Biochemist: The target is hydrogenase transcriptional regulatory protein hupR1 from Gimesia chilikensis, possibly just one domain: MNWLILLVDDDPLILKSIRGALRPLEQTGTQIWSCHSAKEAIQILEESPIDLIISDENMGEMKGTELLSWVSGHSPETRRIILTGDHSLSPLIDSHSPAGVDAYLTKPFKNQDVLSIVVWLMTN

The starting design is a 71-residue minibinder: PSEAEKREFAKGLNPRELKIFDWMEALRAPNPLELELIREGVDALEGVDPKLYRFYRRAYREHEPEVARAQ

Structure prediction before any mutation:
């Protein structure tokens, strides 16, 4: 499986953890790129076709859901995942759930869970 | 699993399942004894496709070192 996956998070430890979980895909020809901001992610997406973007929700100047809303308009074929650290339910959070997010990954995550959701999403 | 067993199993796969089968074969082909990386791929199949998971879970067990099972 030869996908191009973009990881967007300002925490280098999270980027390393996700890349580590995706080693079985990277081993077989999937490419994994990373960047540290929504601005960098947009620049990359304007120049390269990305198969999957995984973005942290909270990146300072732009939220991950705002980034992925832009992605859904610019590159609707790009699959979209949000990383989130909070499972607390709120009516405001539900009322602001964006169209165009394909899945959520919750922190802390296991390698198995990351790999499973990526393979499932990219093969369905 | 032998090459004949893999060919027979692959006959029963739809196009989606065949993509995943091909991935697992590509993961195992360079070093079928690299058990940790292969196990990570097999474990992920549990959430992806039960038929492929069962096939490769059995294959993974056949290659597991006896010492690792003894404990």
């Amino acid at each position: 499986m030869n996908w191009l996956i973009l990881l967007v998070d300002d925490d280098p430890l999270i980027l390393k953890s996700i890349r580590g979980a995706l080693r079985p895909l990277e081993q077989t020809g999937t490419q994994i790129w990373s960047c540290h901001s929504a601005k960098e992610a947009i620049q990359i997406l304007e120049e390269s076709p990305i198969d999957l973007i995984i973005s942290d929700e909270n990146m300072g100047e732009m939220k991950g859901t705002e980034l992925l809303s832009w992605v859904s308009g610019h590159s609707p074929e790009t699959r979209r995942i949000i990383l989130t650290g909070d499972h607390s339910l709120s009516p405001l959070i539900d009322s602001h759930s964006p169209a165009g997010v394909d899945a959520y990954l919750t922190k802390p995550f296991k390698n198995q869970d990351v790999l499973s959701i990526v393979v499932w999403l990219m093969t369905n | 699993p032998s090459e004949a067993e893999k060919r027979e199993f692959a006959k029963g796969l739809n196009p989606r399942e065949l993509k995943i089968f091909d991935w697992m074969e590509a993961l195992r082909a360079p070093n079928p004894l690299e058990l940790e990386l292969i196990r990570e791929g097999v474990d992920a199949l549990e959430g992806v496709d039960p038929k492929l998971y069962r096939f490769y879970r059995r294959a993974y067990r056949e290659h597991e070192p006896e010492v690792a099972r003894a404990q």

How does it sit?

Structural biologist: On the binder's second helix, R16 hydrogen-bonds to target T123 and N124, I20 lies against target M1 and T123, and L27 meets target P24, Q27 and T28. Binder W23 nestles among target M1, P24, L25, T28, L115 and V119. On the third helix, L37 covers target R23, P24 and Q27, while D43, A44 and V48 follow the target helix from Q112 to V119. All structures and outcomes here are computed, not measured, and real binding may differ.

Biochemist: Give me a call on R16Y, K19Y and L37E together: keep, cut, or indifferent?

Structural biologist: Cut; predicted binding is far worse, with no reliable placement. Tyrosine may not reproduce R16's hydrogen bonds, and glutamate puts charge where leucine packs. K19 only grazes target M1 beforehand, but the blame can't be divided.

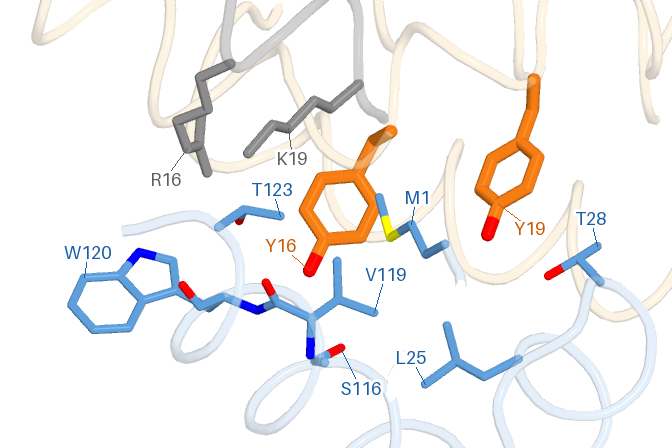
R16Y and K19Y near target M1, W120 and T123, with old side chains gray, new ones orange and target residues blue. Here and below, any dashes link polar atoms that lie close in one sampled model; only those that persist from model to model count as bonds in the text.

Biochemist: Does R16H with D43L hurt binding?

Structural biologist: Yes, badly, and the predicted pose becomes uncertain. Histidine may be too short to reach target T123 and N124, while leucine puts a greasy group beside polar target Q112.

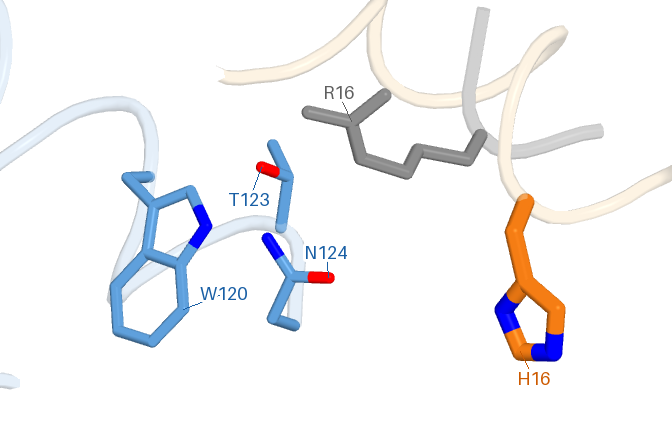
R16H beside target W120, T123 and N124.

Biochemist: Does A26E do anything to binding at all?

Structural biologist: Yes, it sharply weakens predicted binding, leaving no dependable pose. This second-helix alanine only brushes target T28, so its contacts don't explain the loss.

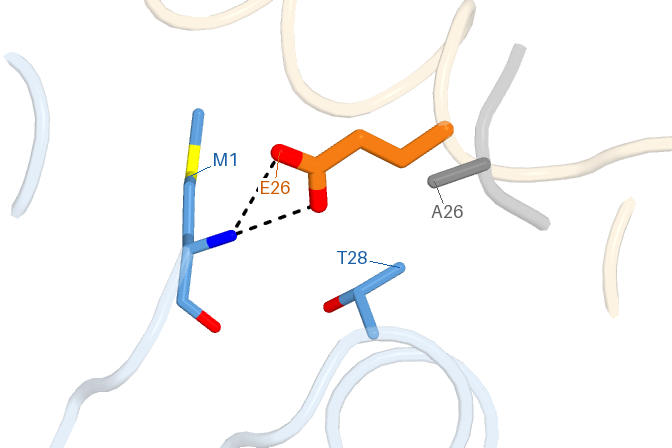
A26E beside target M1 and T28.

Biochemist: Keep, cut, or indifferent on K19T, E40H and A44P?

Structural biologist: Cut; modelled binding is much worse, without a settled position. K19 and E40 touch the target lightly, but A44 rests against target L115 and its backbone hydrogen-bonds to target S116. Proline could distort the third helix there, though its effect isn't isolated.

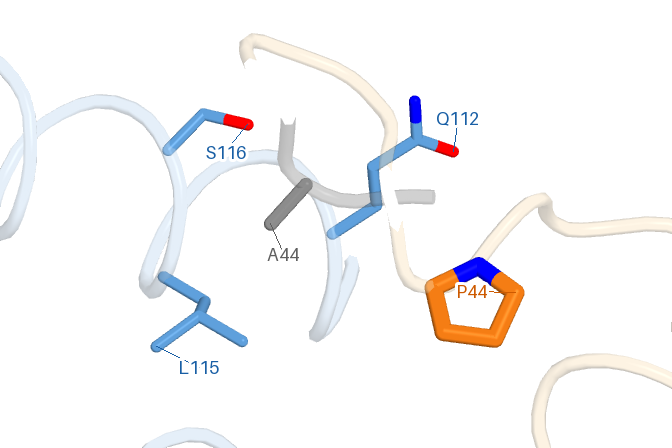
A44P beside target Q112, L115 and S116.

Biochemist: Do W23V, A44Q and V48Q hurt?

Structural biologist: Yes, severely, and no convincing complex is predicted. Valine cannot fill tryptophan's space or supply its hydrogen bonds to target T28 and the P24 backbone. The glutamines also bring polar groups toward hydrophobic target L115 and V119. Any of these could contribute.

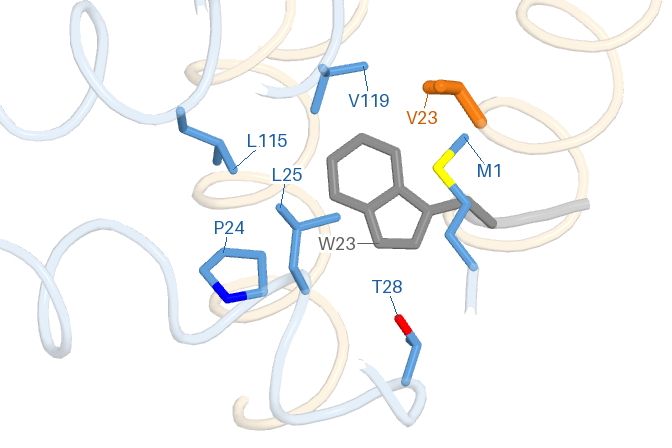
W23V among target M1, P24, L25, T28, L115 and V119.

Biochemist: Do D43L, A44T and E46D change anything?

Structural biologist: Yes, expected binding falls steeply and the placement is unclear. In the current lead, D43 contacts target Q112 and E46 skims it. Altering those acids may matter, or branched threonine may crowd target L115.

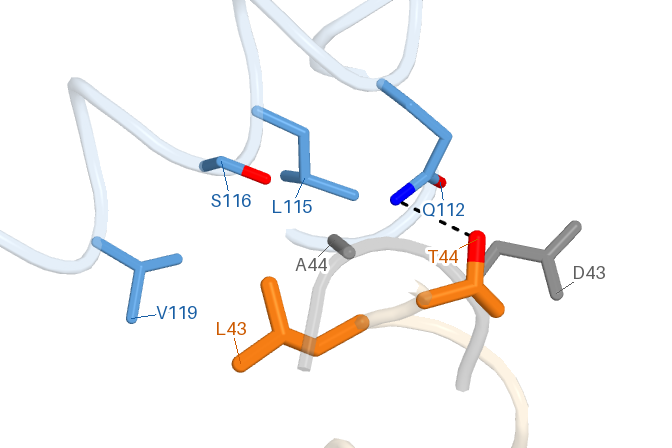
A44T and D43L beside target Q112, L115, S116 and V119.

Biochemist: Your call on G41A with V48I?

Structural biologist: Indifferent; predicted binding is flat, so the starting design remains the current lead. Alanine, like glycine, hardly meets target P24 and L115, and isoleucine keeps valine's contacts with target S116 and V119. Binder R16, K19 and E40 gain contacts with target T123, M1 and N111, respectively, while D43 loses its backbone hydrogen bond to target Q112. The extra bulk seems tolerated.

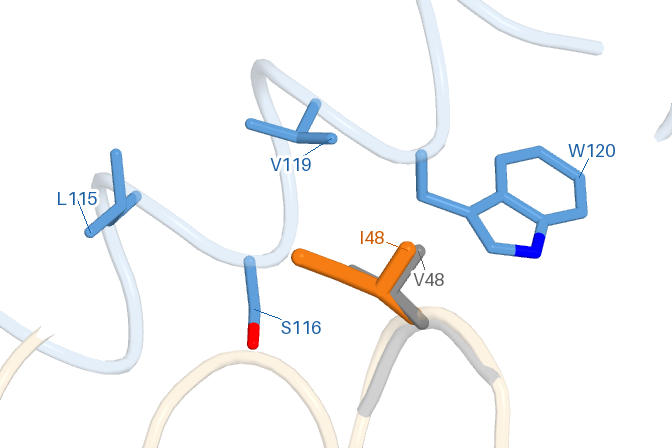
V48I beside target L115, S116, V119 and W120.

Biochemist: Do L37S, D43I and A44S hurt binding?

Structural biologist: Yes, the prediction is far worse, with no trustworthy pose. Serine at 37 probably gives up leucine's packing around target P24, but the changes facing target Q112 and L115 could also cost something.

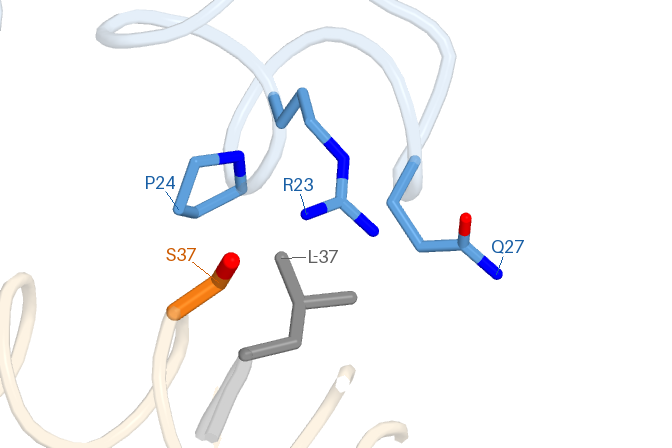
L37S beside target R23, P24 and Q27.

Biochemist: Does D43E do anything at all?

Structural biologist: Yes, it strengthens predicted binding, and this variant becomes the current lead. The longer glutamate keeps the charge but scarcely reaches target Q112, where aspartate packs and makes a backbone hydrogen bond. The contacts don't account for the gain.

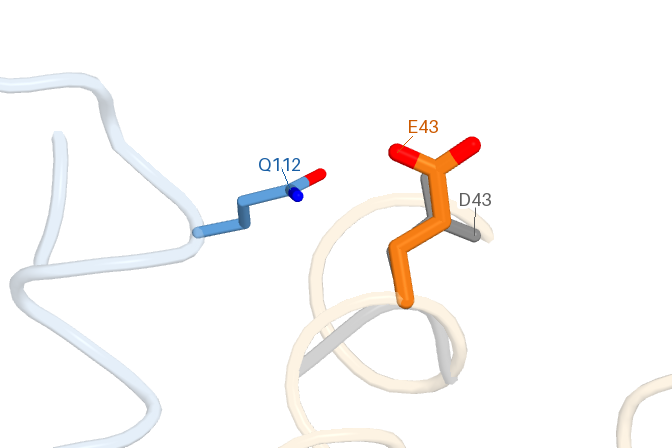
D43E beside target Q112.

Biochemist: Keep, cut, or indifferent on N31H, E34D and E43D?

Structural biologist: Keep; modelled binding improves, making this the current lead. In the binder's loop, D34 forms a salt bridge with target R23, whereas E34 has no lasting contact; perhaps the shorter acid positions its charge better. Position 31 stays unengaged. Restoring D43 recovers its contacts with target Q112, while binder L27 loses target Q27. The salt bridge is a plausible cause, but it isn't tested alone.

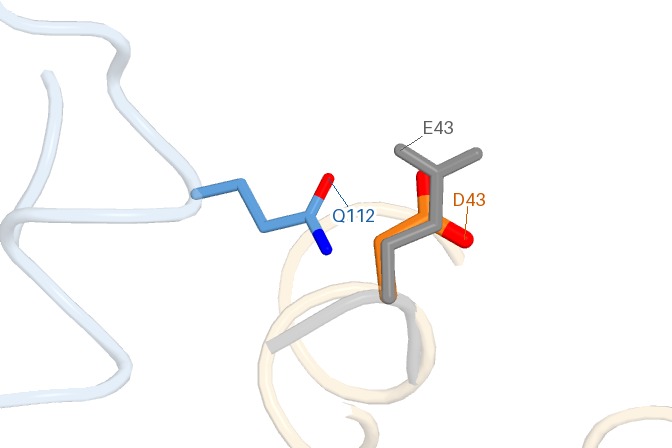
E43D beside target Q112.

Biochemist: Do R16M, L37S and A44L hurt?

Structural biologist: Yes, predicted binding drops heavily, and the binder has no clear seat. Methionine lacks arginine's hydrogen-bond donors for target T123, serine offers target P24 little surface, and leucine may overfill alanine's space beside target L115.

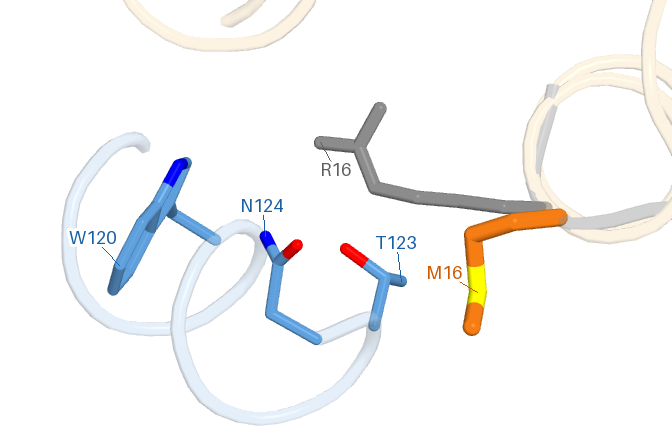
R16M beside target W120, T123 and N124.

Biochemist: Does P30L with D49S do anything to binding?

Structural biologist: Yes, computed binding strengthens, and both mutations enter the current lead. At the end of the second helix, L30 lies against target T28, which proline doesn't steadily touch. Neighbouring H31 now meets target Q27 and hydrogen-bonds to its backbone. Binder R16 gains a hydrogen bond to target T123, while A26 loses its packing against target T28. Position 49 has no steady contact either way, so I suspect the leucine, without proof.

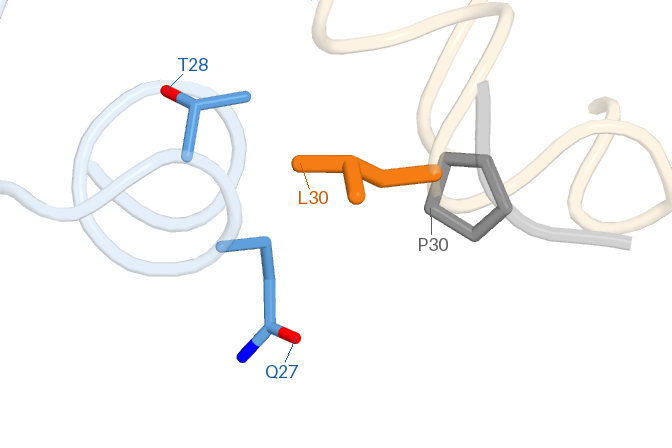
P30L beside target Q27 and T28.

Biochemist: What's the call on P15R, A26E and E64A?

Structural biologist: Indifferent; expected binding is level, so they aren't kept. Positions 15 and 64 make no lasting contact, while E26 rests against target T28. Since A26E alone is so damaging in the starting design, its effect apparently depends on the surrounding sequence.

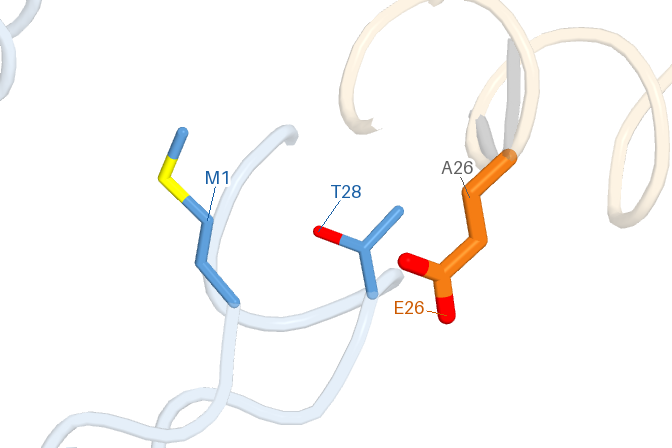
A26E beside target M1 and T28.

Biochemist: Does L37W hurt binding?

Structural biologist: Yes, greatly, with no reliable pose predicted. Tryptophan is probably too bulky for leucine's place against target R23, P24 and Q27. Being hydrophobic seems insufficient here.

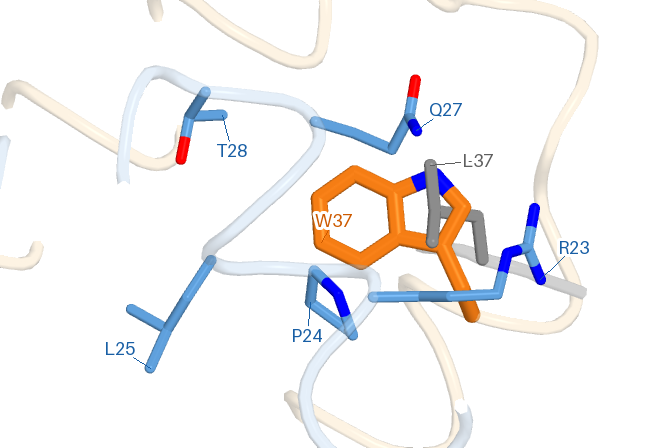
L37W near target R23, P24 and Q27.

Biochemist: Does G47P with E64A do anything?

Structural biologist: Not really; it's predicted to be neutral, and the current lead stands. Proline, like glycine, only skims target S116 and W120, and position 64 remains unengaged. Binder R16 and E46 lose hydrogen bonds to target T123 and Q112, respectively, and D43 loses packing against that glutamine, suggesting some slack in these contacts.

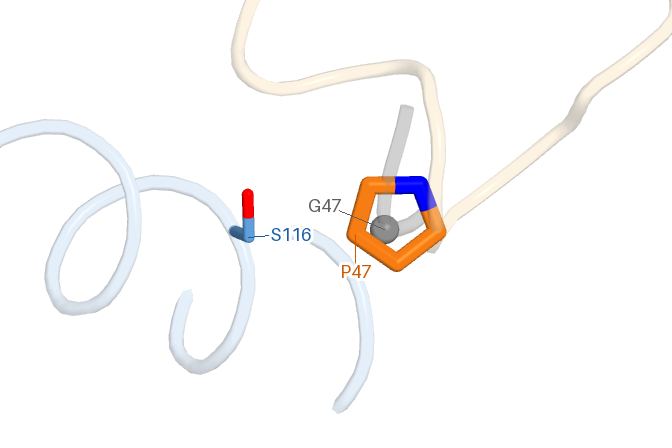
G47P beside target S116.

Biochemist: Keep, cut, or indifferent on L37Q?

Structural biologist: Cut; predicted binding is far worse. Glutamine still meets target R23 but gives up P24 and Q27. Also lost are binder L30's packing against target T28, H31's hydrogen bond to target Q27, and E40's salt bridge with target R23. Together with the tryptophan result, that suggests both leucine's size and its nonpolar surface matter.

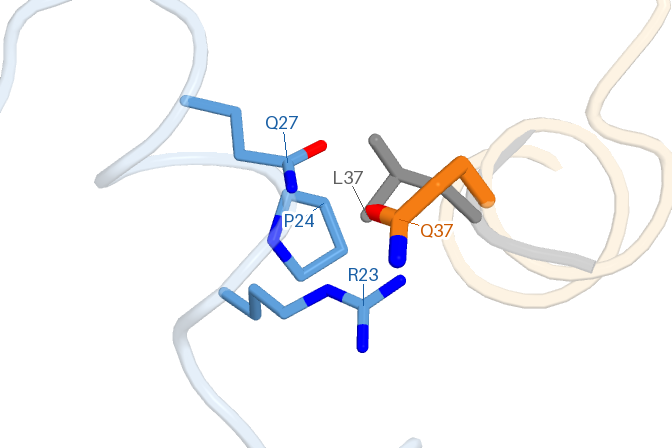
L37Q beside target R23, P24 and Q27.

Biochemist: Does R16Y with L37Y hurt?

Structural biologist: Yes, modelled binding is much weaker and the placement unresolved. Rigid rings replace both the flexible arginine bonding to target T123 and N124 and the compact leucine against target P24. Either could fit poorly.

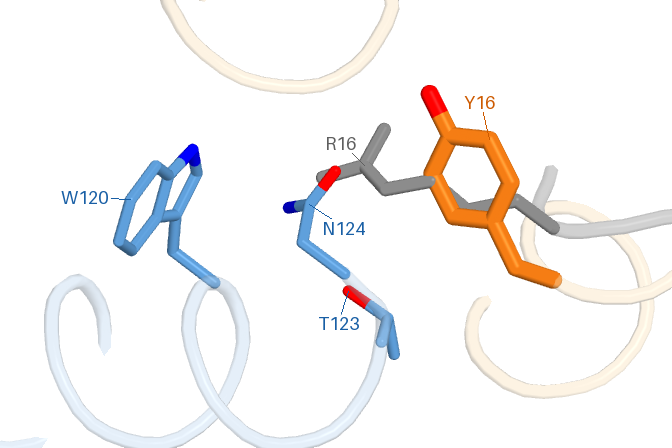
R16Y beside target W120, T123 and N124.

Biochemist: Which design is best overall?

Structural biologist: The variant carrying P30L, N31H, E34D and D49S, with a confidently modelled interface and far better predicted binding than the start: PSEAEKREFAKGLNPRELKIFDWMEALRALHPLDLELIREGVDALEGVSPKLYRFYRRAYREHEPEVARAQ

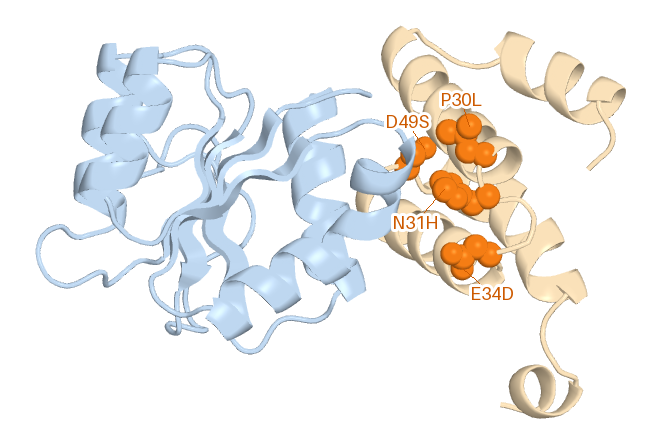
The final complex, with the target pale blue, the binder pale orange and side chains differing from the start as orange spheres.

Biochemist: So what does this target want from a binder?

Structural biologist: The predictions favor a closely fitted hydrophobic centre with polar edges. The clearest case is leucine at binder 37, against target R23, P24 and Q27. The best design also keeps a large aromatic at 23 between the target's helices, flanked by nonpolar I20 and L27, a small alanine at 44 by target L115, and valine at 48 by target V119, where isoleucine seems acceptable.

Around that centre, the predictions favor arginine at 16 for target T123 and N124, acids at 34 and 40 for target R23, leucine at 30 and histidine at 31 for target T28 and Q27, and an acid at 43 near target Q112. They argue against bulky or polar replacements at 37. They also discourage replacing R16, shrinking W23, enlarging A44 or making 43 hydrophobic, though those warnings, like most of the edge preferences, rest on mutations made together.